Interviewer: The target is a DUF7674 domain-containing protein from Bacteroidota: MNDFEKLDIFISKIVKDKLYEMVPEYSYYENEETGIYFFMNEFTSALIDEIEQSQSNKFIDNSFEFINSLGESHNLEIVNIVKVGVLEILYTSEKLKREKIEELLSEKLKPIFRSFSKYYY

The starting minibinder has 90 residues: GSLSAKEILDAFEALLEKAGLLGDPKLAAQRAKMEALKKDPDAKGKVPSEVFSVMIETMEVIYDTKSKKINFEFFELFDIAKAKAQEAEQ

Predicted starting complex, target first:
């Protein structure tokens, strides 16, 4: 495994560890071979379900703190994990109001979220 | 910007120190390599593949036991070092 591939593995592990640290409410029985995008998609699906059932709770608040903290990264791979693994799914969910989701995003993530309007109705 | 090998490694060591990892005895070899690379006069805004490699080796040494002390700031430096290593291969 070359150094570039090793970096991708470290990024994936740190993002997962950060999620469990920041969002202790999230309970997922992970397979260690689970790719980072699938892992983030499962997390986002759980978040969508919780938002649909509740206006606000600790899981929702901590989840957006985590999502926004990833958005502060200048690492292109981490930003792409957030963009594709979380924001695209939030944007395309028929269960959610896009304006409400946008209000919860950091100023850095808002334009990335809005950019999906180029691809989705 | 274009960062030298010294600037990248100084920033990396500062992050290790902030995390309480810079003095870890398991990193003795990596610290010696980093020190030698920082003194390399051929760092004309270029980060050689050896800078990227020693940063990866350092992460390999500490990740298995100290991964919770590693934050996203490390990966900004890795992205910079990666880009420089890729340019050097051209």
């Amino acid at each position: 495994m070359n150094d570039f591939e090793k970096l991708d593995i470290f990024i994936s592990k740190i993002v997962k560890d950060k999620l469990y640290e920041m969002v202790p409410e999230y309970s997922y029985y992970e397979n260690e071979e689970t790719g980072i995008y699938f892992f983030m998609n499962e997390f986002t699906s759980a978040l969508i379900d919780e938002i649909e059932q509740s206006q606000s709770n600790k899981f929702i608040d901590n989840s957006f703190e985590f999502i926004n903290s990833l958005g502060e990264s200048h690492n292109l791979e981490i930003v792409n994990i957030v963009k594709v693994g979380v924001l695209e799914i939030l944007y395309t969910s028929e269960k959610l109001k896009r304006e409400k989701i946008e209000e919860l995003l950091s100023e850095k993530l808002k334009p990335i979220f809005r950019s999906f309007s180029k691809y989705y109705y | 910007g274009s960062l030298s090998a010294k600037e990248i490694l100084d920033a990396f060591e500062a992050l290790l120190e902030k995390a309480g990892l810079l003095g870890d005895p398991k990193l003795a070899a990596q610290r010696a390599k980093m020190e030698a690379l920082k003194k390399d006069p051929d760092a004309k805004g270029k980060v050689p593949s050896e800078v990227f490699s020693v940063m990866i080796e350092t992460m390999e040494v500490i990740y298995d036991t100290k991964s919770k002390k590693i934050n996203f700031e490390f990966f900004e430096l890795f992205d910079i070092a990666k880009a420089k290593a890729q340019e050097a291969e051209q």

Where do they meet?

Designer: Binder helices 3 and 4 cover a hydrophobic strip formed by target Phe4, Leu7, Phe10 and Ile14. Beside it lie the target's charged Asp3, Lys6, Lys13 and Asp17, and its Ser73–His74–Asn75 loop. Every structure and outcome here is computed rather than measured.

Interviewer: Can the first trial, p.Phe72Val + p.Phe78Ile + p.Asp79Gly, be regarded as beneficial?

Designer: No, it is predicted to be detrimental. Helix 4 gives up rings that touch target Leu7, Ile14 and Leu70, and glycine may loosen the helix. The variant has no reliable placement, so the cause is uncertain.

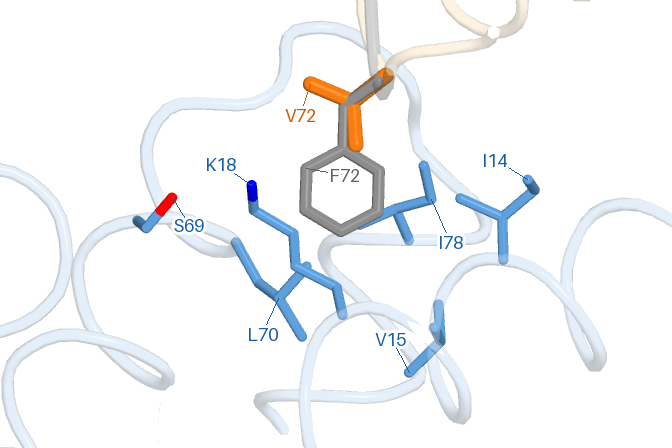
Substitution p.Phe72Val, with the old side chain gray, the new one orange, and target residues, including Ile14 and Leu70, blue. Each close-up shows one of several predicted models, with close polar atoms joined by dashes; only those that persist from model to model count as bonds in the text.

Interviewer: Would p.Ile56Thr + p.Lys82Arg + p.Gln86Thr make the binder better?

Designer: Probably not; it looks far worse, with no convincing fit. Binder Ile56, in helix 3, lies against target Asp3, Lys6 and Leu7, while the other two positions meet target Phe4. Small, polar threonines may cover this surface poorly.

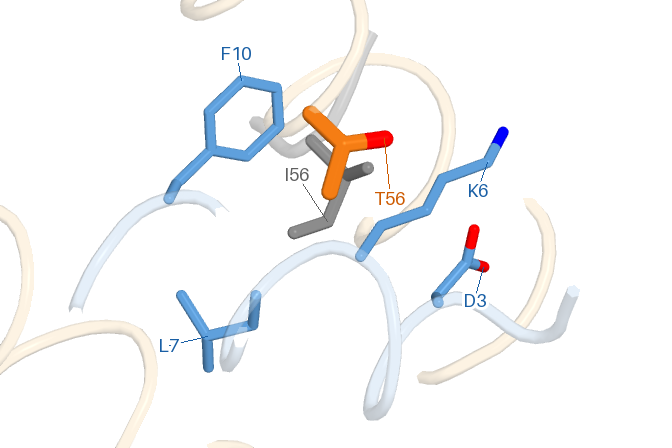
Substitution p.Ile56Thr beside target Asp3, Lys6, Leu7 and Phe10.

Interviewer: Should p.Phe72Asp + p.Glu76Asp + p.Phe78Leu be considered a downgrade from the start?

Designer: No, a large predicted upgrade, and it becomes the running best. Binder residue 72 leaves the patch around target Ile14 and Leu70 for target His74, where binder Asp76 preserves a hydrogen bond. Binder Leu78 still meets target Leu7, and binder Asp64 gains a salt bridge to target Lys13. Short carboxylates may suit the polar loop, though no substitution can take sole credit.

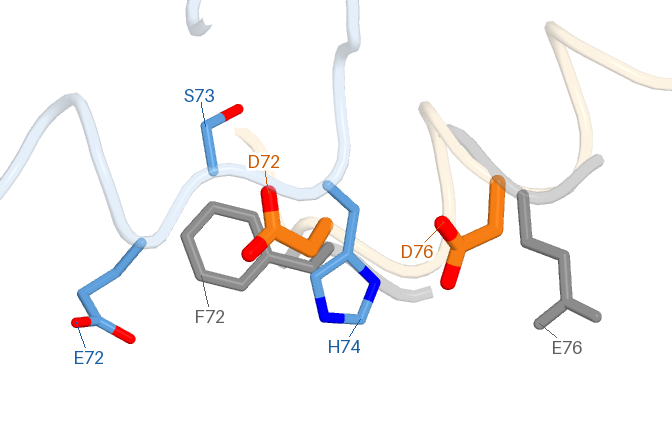
Substitutions p.Phe72Asp + p.Glu76Asp near target Ser73 and His74, with the old binder laid onto the new pose.

Interviewer: Can p.Tyr63Thr + p.Asp72Gln + p.Phe75His help engage the target?

Designer: No, it is predicted to be very detrimental, and the binder's position becomes uncertain. Binder Tyr63, in helix 3, contacts target Phe10, Lys13 and Ile14 and hydrogen-bonds to target Asp17. Threonine is probably too short to do both jobs.

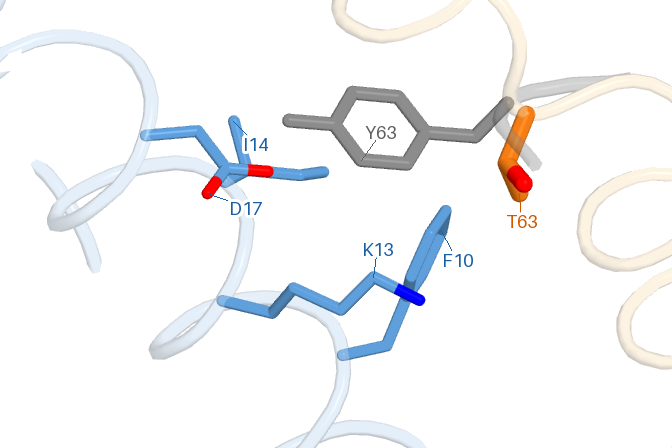
Substitution p.Tyr63Thr, overlaid on the earlier pose, near target Phe10, Ile14 and Asp17.

Interviewer: Would p.Ser53Asn + p.Tyr63Glu + p.Asp72His improve the binder?

Designer: Probably not; it looks much worse, and no dependable complex emerges. Binder Ser53's hydrogen bond to target Asp3 is put at risk, and the new glutamate could repel target Asp17.

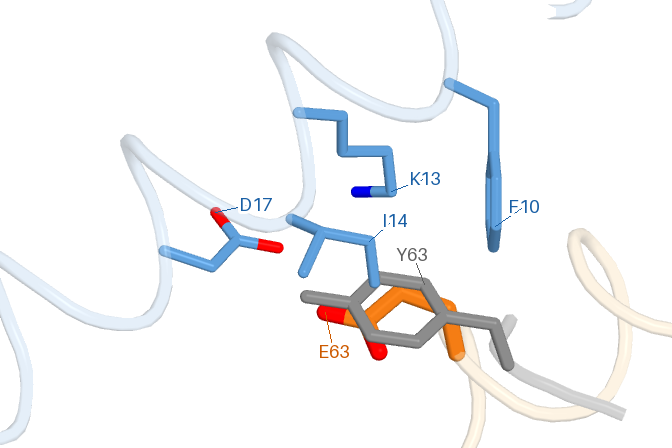
Substitution p.Tyr63Glu beside target Phe10, Lys13, Ile14 and Asp17.

Interviewer: Is p.Asn71Asp + p.Asp72Phe + p.Asp76Glu a downgrade from the running best?

Designer: Yes, a predicted downgrade. Binder Phe72 returns to target Ile14 and Leu70, but the hydrogen bond to target His74 and the salt bridge to target Lys13 disappear. Binder loop residue 71 makes no lasting contact either way. Covering that hydrophobic patch apparently fails to compensate.

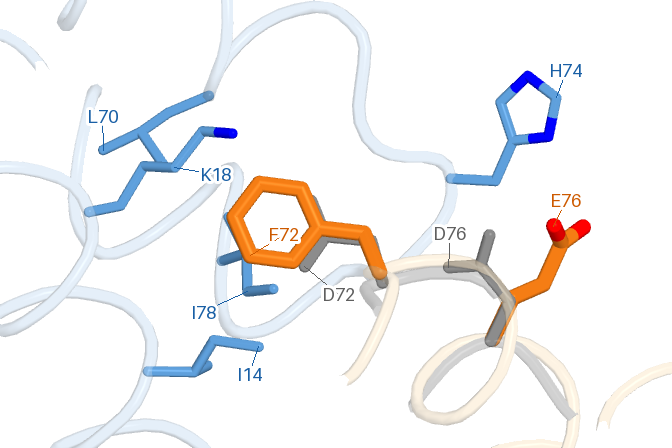
Substitutions p.Asp72Phe + p.Asp76Glu near target Ile14, Leu70 and His74, with the old binder laid onto the new pose.

Interviewer: Can p.Ser53Lys + p.Tyr63Lys + p.Asp72Phe be counted as beneficial?

Designer: No, it is computed to be strongly detrimental, with no settled binding mode. The binder's partners for target Asp3, Asp17 and His74 all change. Offering lysines to the two target aspartates seems insufficient.

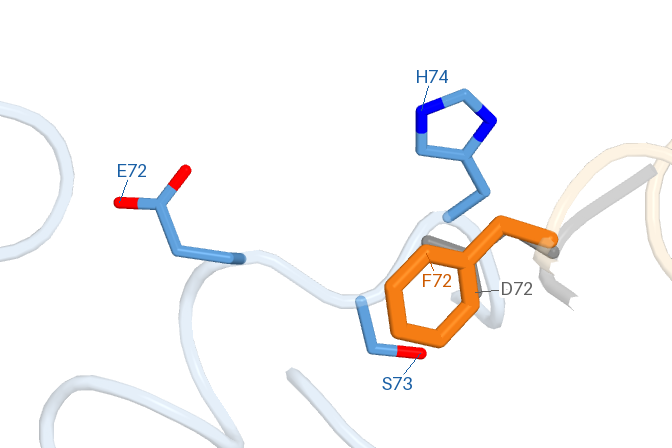
Substitution p.Asp72Phe, overlaid on the earlier pose, near target Glu72, Ser73 and His74.

Interviewer: Would p.Met59Phe + p.Phe75Trp + p.Lys82Ala make it better?

Designer: Probably not; it looks far worse. Binder residue 75 extends its reach from target Asn75 to Phe10, Ile11 and Ile14, and binder residue 59 stays on target Phe10. Binder Ala82, however, only grazes target Phe4. That loss or aromatic crowding may outweigh the added contacts.

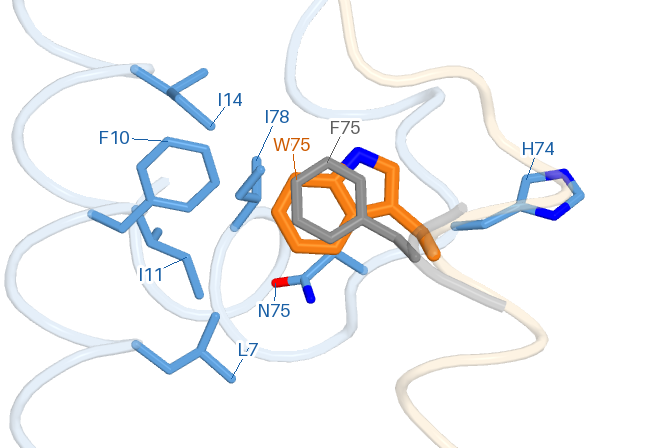
Substitution p.Phe75Trp among target Phe10, Ile11, Ile14 and Asn75.

Interviewer: Should we consider p.Ile56Phe + p.Met59Ile + p.Leu78Phe a downgrade?

Designer: Yes, a large one in the prediction, which cannot place the binder reliably. These positions face target Asp3, Phe10 and Leu7, respectively. All remain hydrophobic, so shape may be the problem.

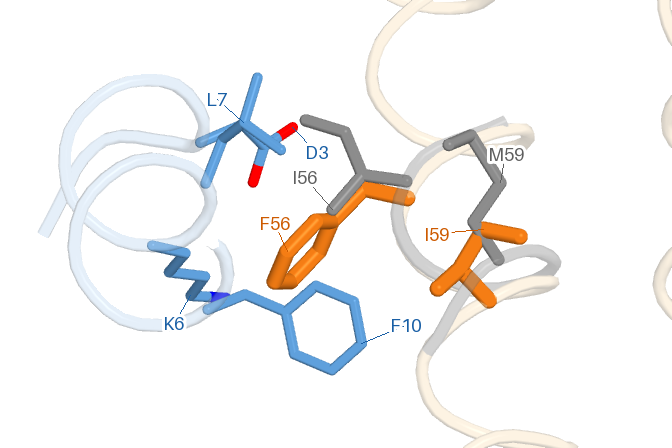
Substitutions p.Ile56Phe + p.Met59Ile beside target Asp3, Leu7 and Phe10.

Interviewer: Does p.Phe52Met + p.Lys82Arg + p.Glu89Asp benefit engagement?

Designer: No, it is predicted to do considerable harm. Binder residue 52 loses target Leu7, and binder residue 89 loses target Phe4. Salt bridges appear from binder Arg82 to target Glu77 and from binder Glu57 to target Lys6, but seemingly cannot replace that packing.

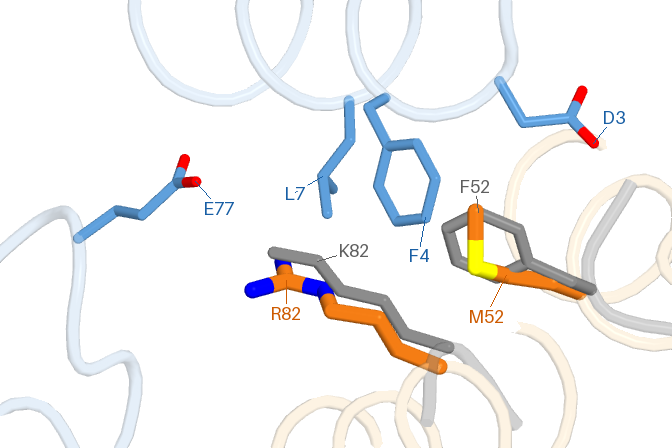
Substitutions p.Phe52Met + p.Lys82Arg near target Phe4, Leu7 and Glu77.

Interviewer: Would p.Met59Ala + p.Asp64Lys + p.Asp76Asn be an improvement?

Designer: Probably not; it looks much worse. Binder Ala59 still touches target Phe10, but the charge reversal removes the salt bridge to target Lys13, and binder Asn76 meets target His74 without a hydrogen bond. Those polar losses may contribute.

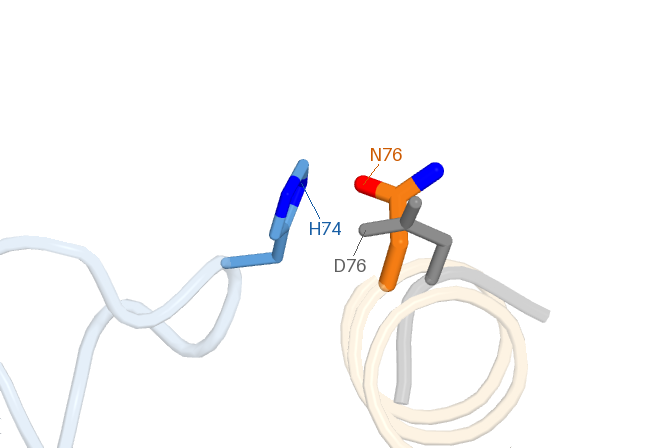
Substitution p.Asp76Asn beside target His74.

Interviewer: Is p.Met59Trp + p.Asp72Gln + p.Asp76Thr a step down?

Designer: Yes, a steep predicted drop, without a trustworthy arrangement. Both binder carboxylates at target His74 go, and tryptophan may be too bulky against target Phe10.

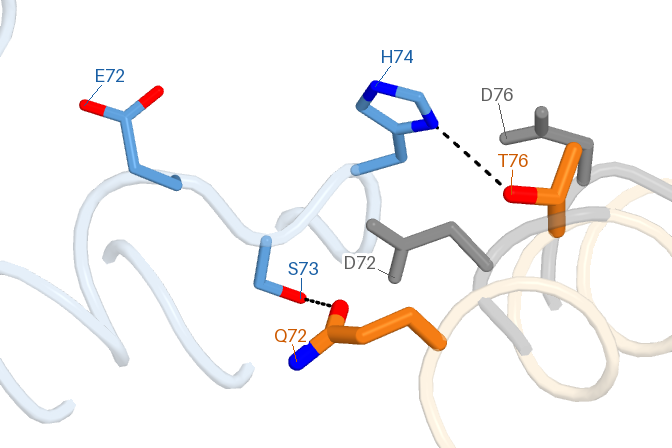
Substitutions p.Asp72Gln + p.Asp76Thr near target Ser73 and His74.

Interviewer: Can p.Ile56Leu + p.Glu60Lys + p.Ala83Lys be regarded as beneficial?

Designer: Yes, it is predicted to be beneficial, and it becomes the running best. Binder residue 56 shifts from target Asp3 to Lys6, Leu7 and Phe10. Binder residue 60 stays on target Phe10, while binder residue 83 remains out of steady contact. Binder Phe75, Lys82 and Ala85 gain target Phe10, Leu7 and Phe4, respectively. Better coverage of the strip may explain the gain, although binder Asp64 loses its salt bridge and binder Leu78 its packing.

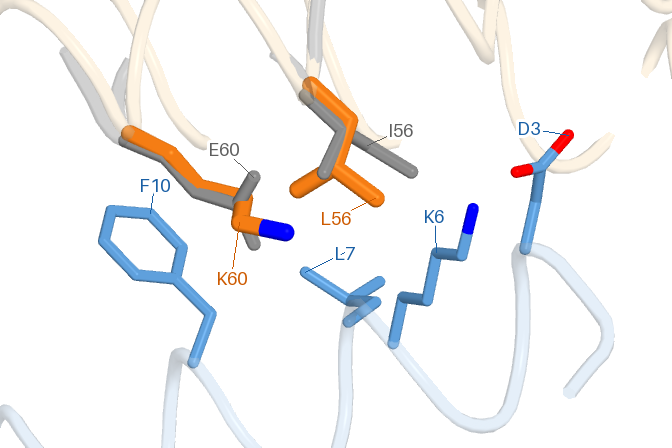
Substitutions p.Ile56Leu + p.Glu60Lys beside target Lys6, Leu7 and Phe10.

Interviewer: Would p.Leu21Gly + p.Lys33Leu + p.Asp72Phe make that binder better?

Designer: Probably not; it looks far worse, with the docking unresolved. In the running best, binder Asp72 hydrogen-bonds to the backbone of target His74, which a phenylalanine side chain cannot do. The other substitutions lie outside the interface and might disturb the fold.

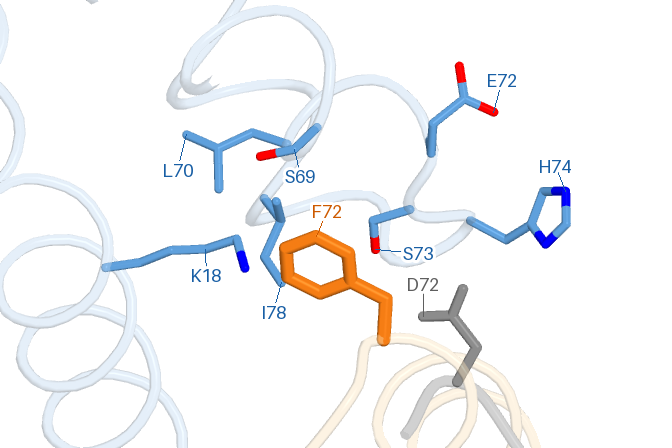
Substitution p.Asp72Phe near target Leu70, Ser73 and His74.

Interviewer: Should p.Lys60Met + p.Leu78Asp + p.Gln86Met count as a downgrade?

Designer: Yes, a predicted downgrade. The methionines keep the contacts with target Phe10 and Phe4, and binder residue 78 still only brushes target Leu7. The cost may be indirect: binder Leu56 and Phe75 both slip off target Phe10, and the latter also leaves target Ile14.

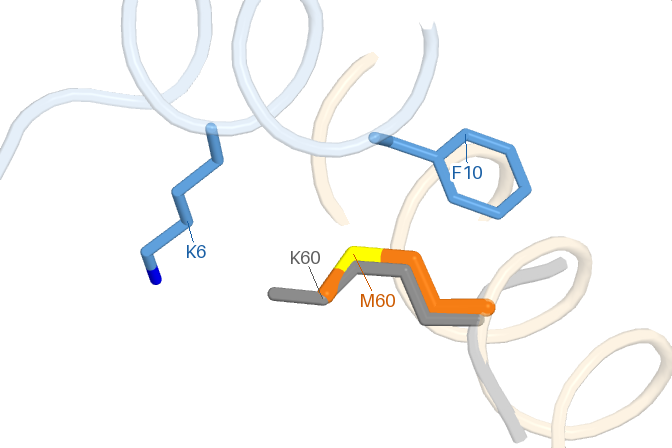
Substitution p.Lys60Met beside target Lys6 and Phe10.

Interviewer: Can p.Tyr63Trp + p.Lys82Arg + p.Glu89Arg aid engagement?

Designer: No, it is modelled as highly detrimental. Binder Trp63 keeps the hydrogen bond to target Asp17, while binder residue 89 trades target Phe4 for a salt bridge with target Asp3. Perhaps more important, binder Phe52 loses target Phe4 and Leu7, and binder Ser53 loses its hydrogen bond.

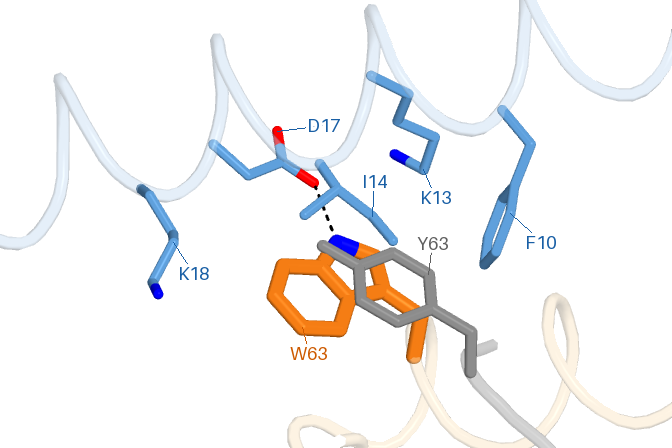
Substitution p.Tyr63Trp among target Phe10, Ile14, Asp17 and Lys18.

Interviewer: Would p.Phe52Tyr + p.Lys60Glu + p.Asp76Glu improve things?

Designer: Probably not; it looks much worse. Binder Tyr52 hydrogen-bonds to the backbone of target Asp3 but loses target Leu7, while the other two positions keep their contacts. A hydroxyl may sit poorly at this end of the strip.

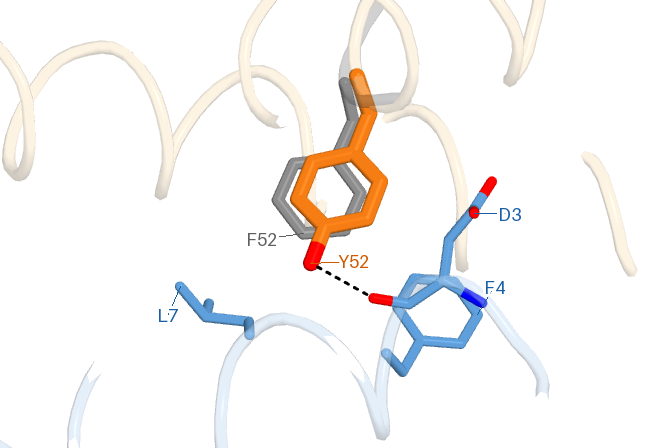
Substitution p.Phe52Tyr beside target Asp3, Phe4 and Leu7.

Interviewer: Is p.Phe52Tyr + p.Phe75Leu + p.Glu89Val a downgrade from the running best?

Designer: Yes, a large predicted one. Here binder Tyr52 keeps its packing and adds hydrogen bonds to the target backbone, though binder Ser53 loses its own bond. Binder residue 75 retreats from target Phe10 and Ile14 to Asn75, and binder Val89 hardly reaches target Phe4. The smaller side chains may fit the strip less well.

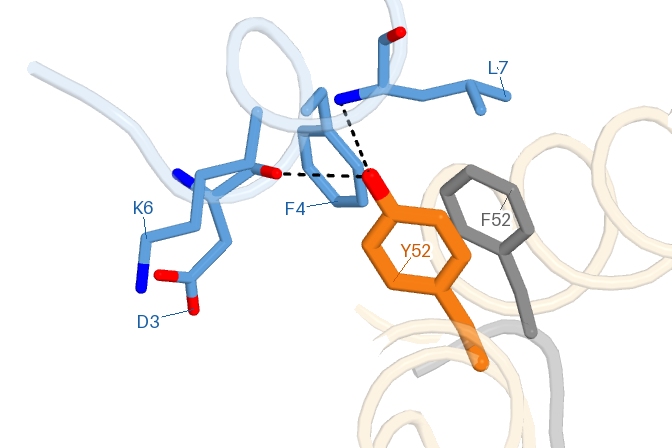
Substitution p.Phe52Tyr near target Asp3, Phe4, Lys6 and Leu7.

Interviewer: Can p.Leu56Lys + p.Met59Asp + p.Lys60Tyr be considered beneficial?

Designer: No, it is predicted to be severely detrimental, leaving no credible complex. All three positions touch target Phe10 in the running best, and burying new charges at binder positions 56 and 59 is probably costly.

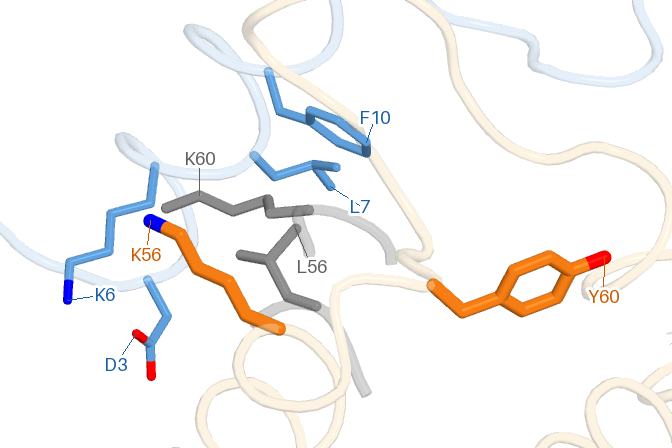
Substitutions p.Leu56Lys + p.Lys60Tyr, overlaid on the earlier pose, near target Lys6, Leu7 and Phe10.

Interviewer: Which design is best overall?

Designer: The one carrying p.Ile56Leu + p.Glu60Lys + p.Phe72Asp + p.Glu76Asp + p.Phe78Leu + p.Ala83Lys. It is predicted to be far better than the start, with a confidently modelled interface: GSLSAKEILDAFEALLEKAGLLGDPKLAAQRAKMEALKKDPDAKGKVPSEVFSVMLETMKVIYDTKSKKINDEFFDLLDIAKKKAQEAEQ

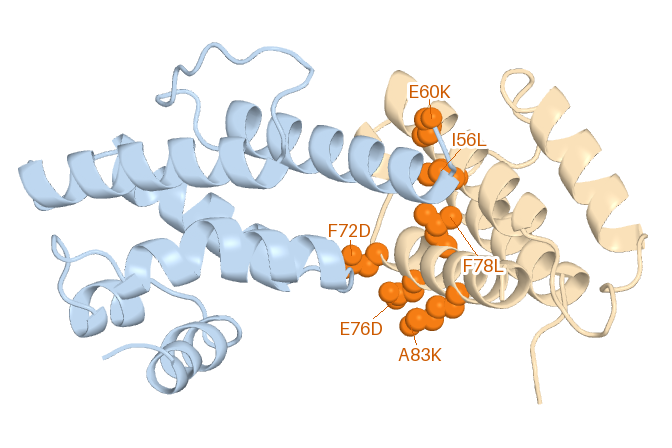
The final complex, with the target pale blue, the binder pale orange, and side chains that differ from the start as orange spheres.

Interviewer: What does this target want from a binder?

Designer: The predictions favor closely fitted hydrophobic side chains along target Phe4, Leu7, Phe10 and Ile14, supplied by binder Phe52, Leu56, Met59 and Phe75. Binder Lys60 adds to that cover, and binder Lys82, Ala85, Gln86 and Glu89 surround target Phe4. At the edges, the predictions favor hydrogen bonds: binder Ser53 to target Asp3, binder Tyr63 to target Asp17, and the binder's short, acidic Asp72 and Asp76 to target His74.

Because substitutions come in groups, any rule for a single position is an inference. Still, the predictions argue against charges or large rings at binder positions 56 and 59, against replacing binder Phe52, Tyr63, Asp72 or Phe75, and against gaining salt bridges at the expense of packing on the hydrophobic strip.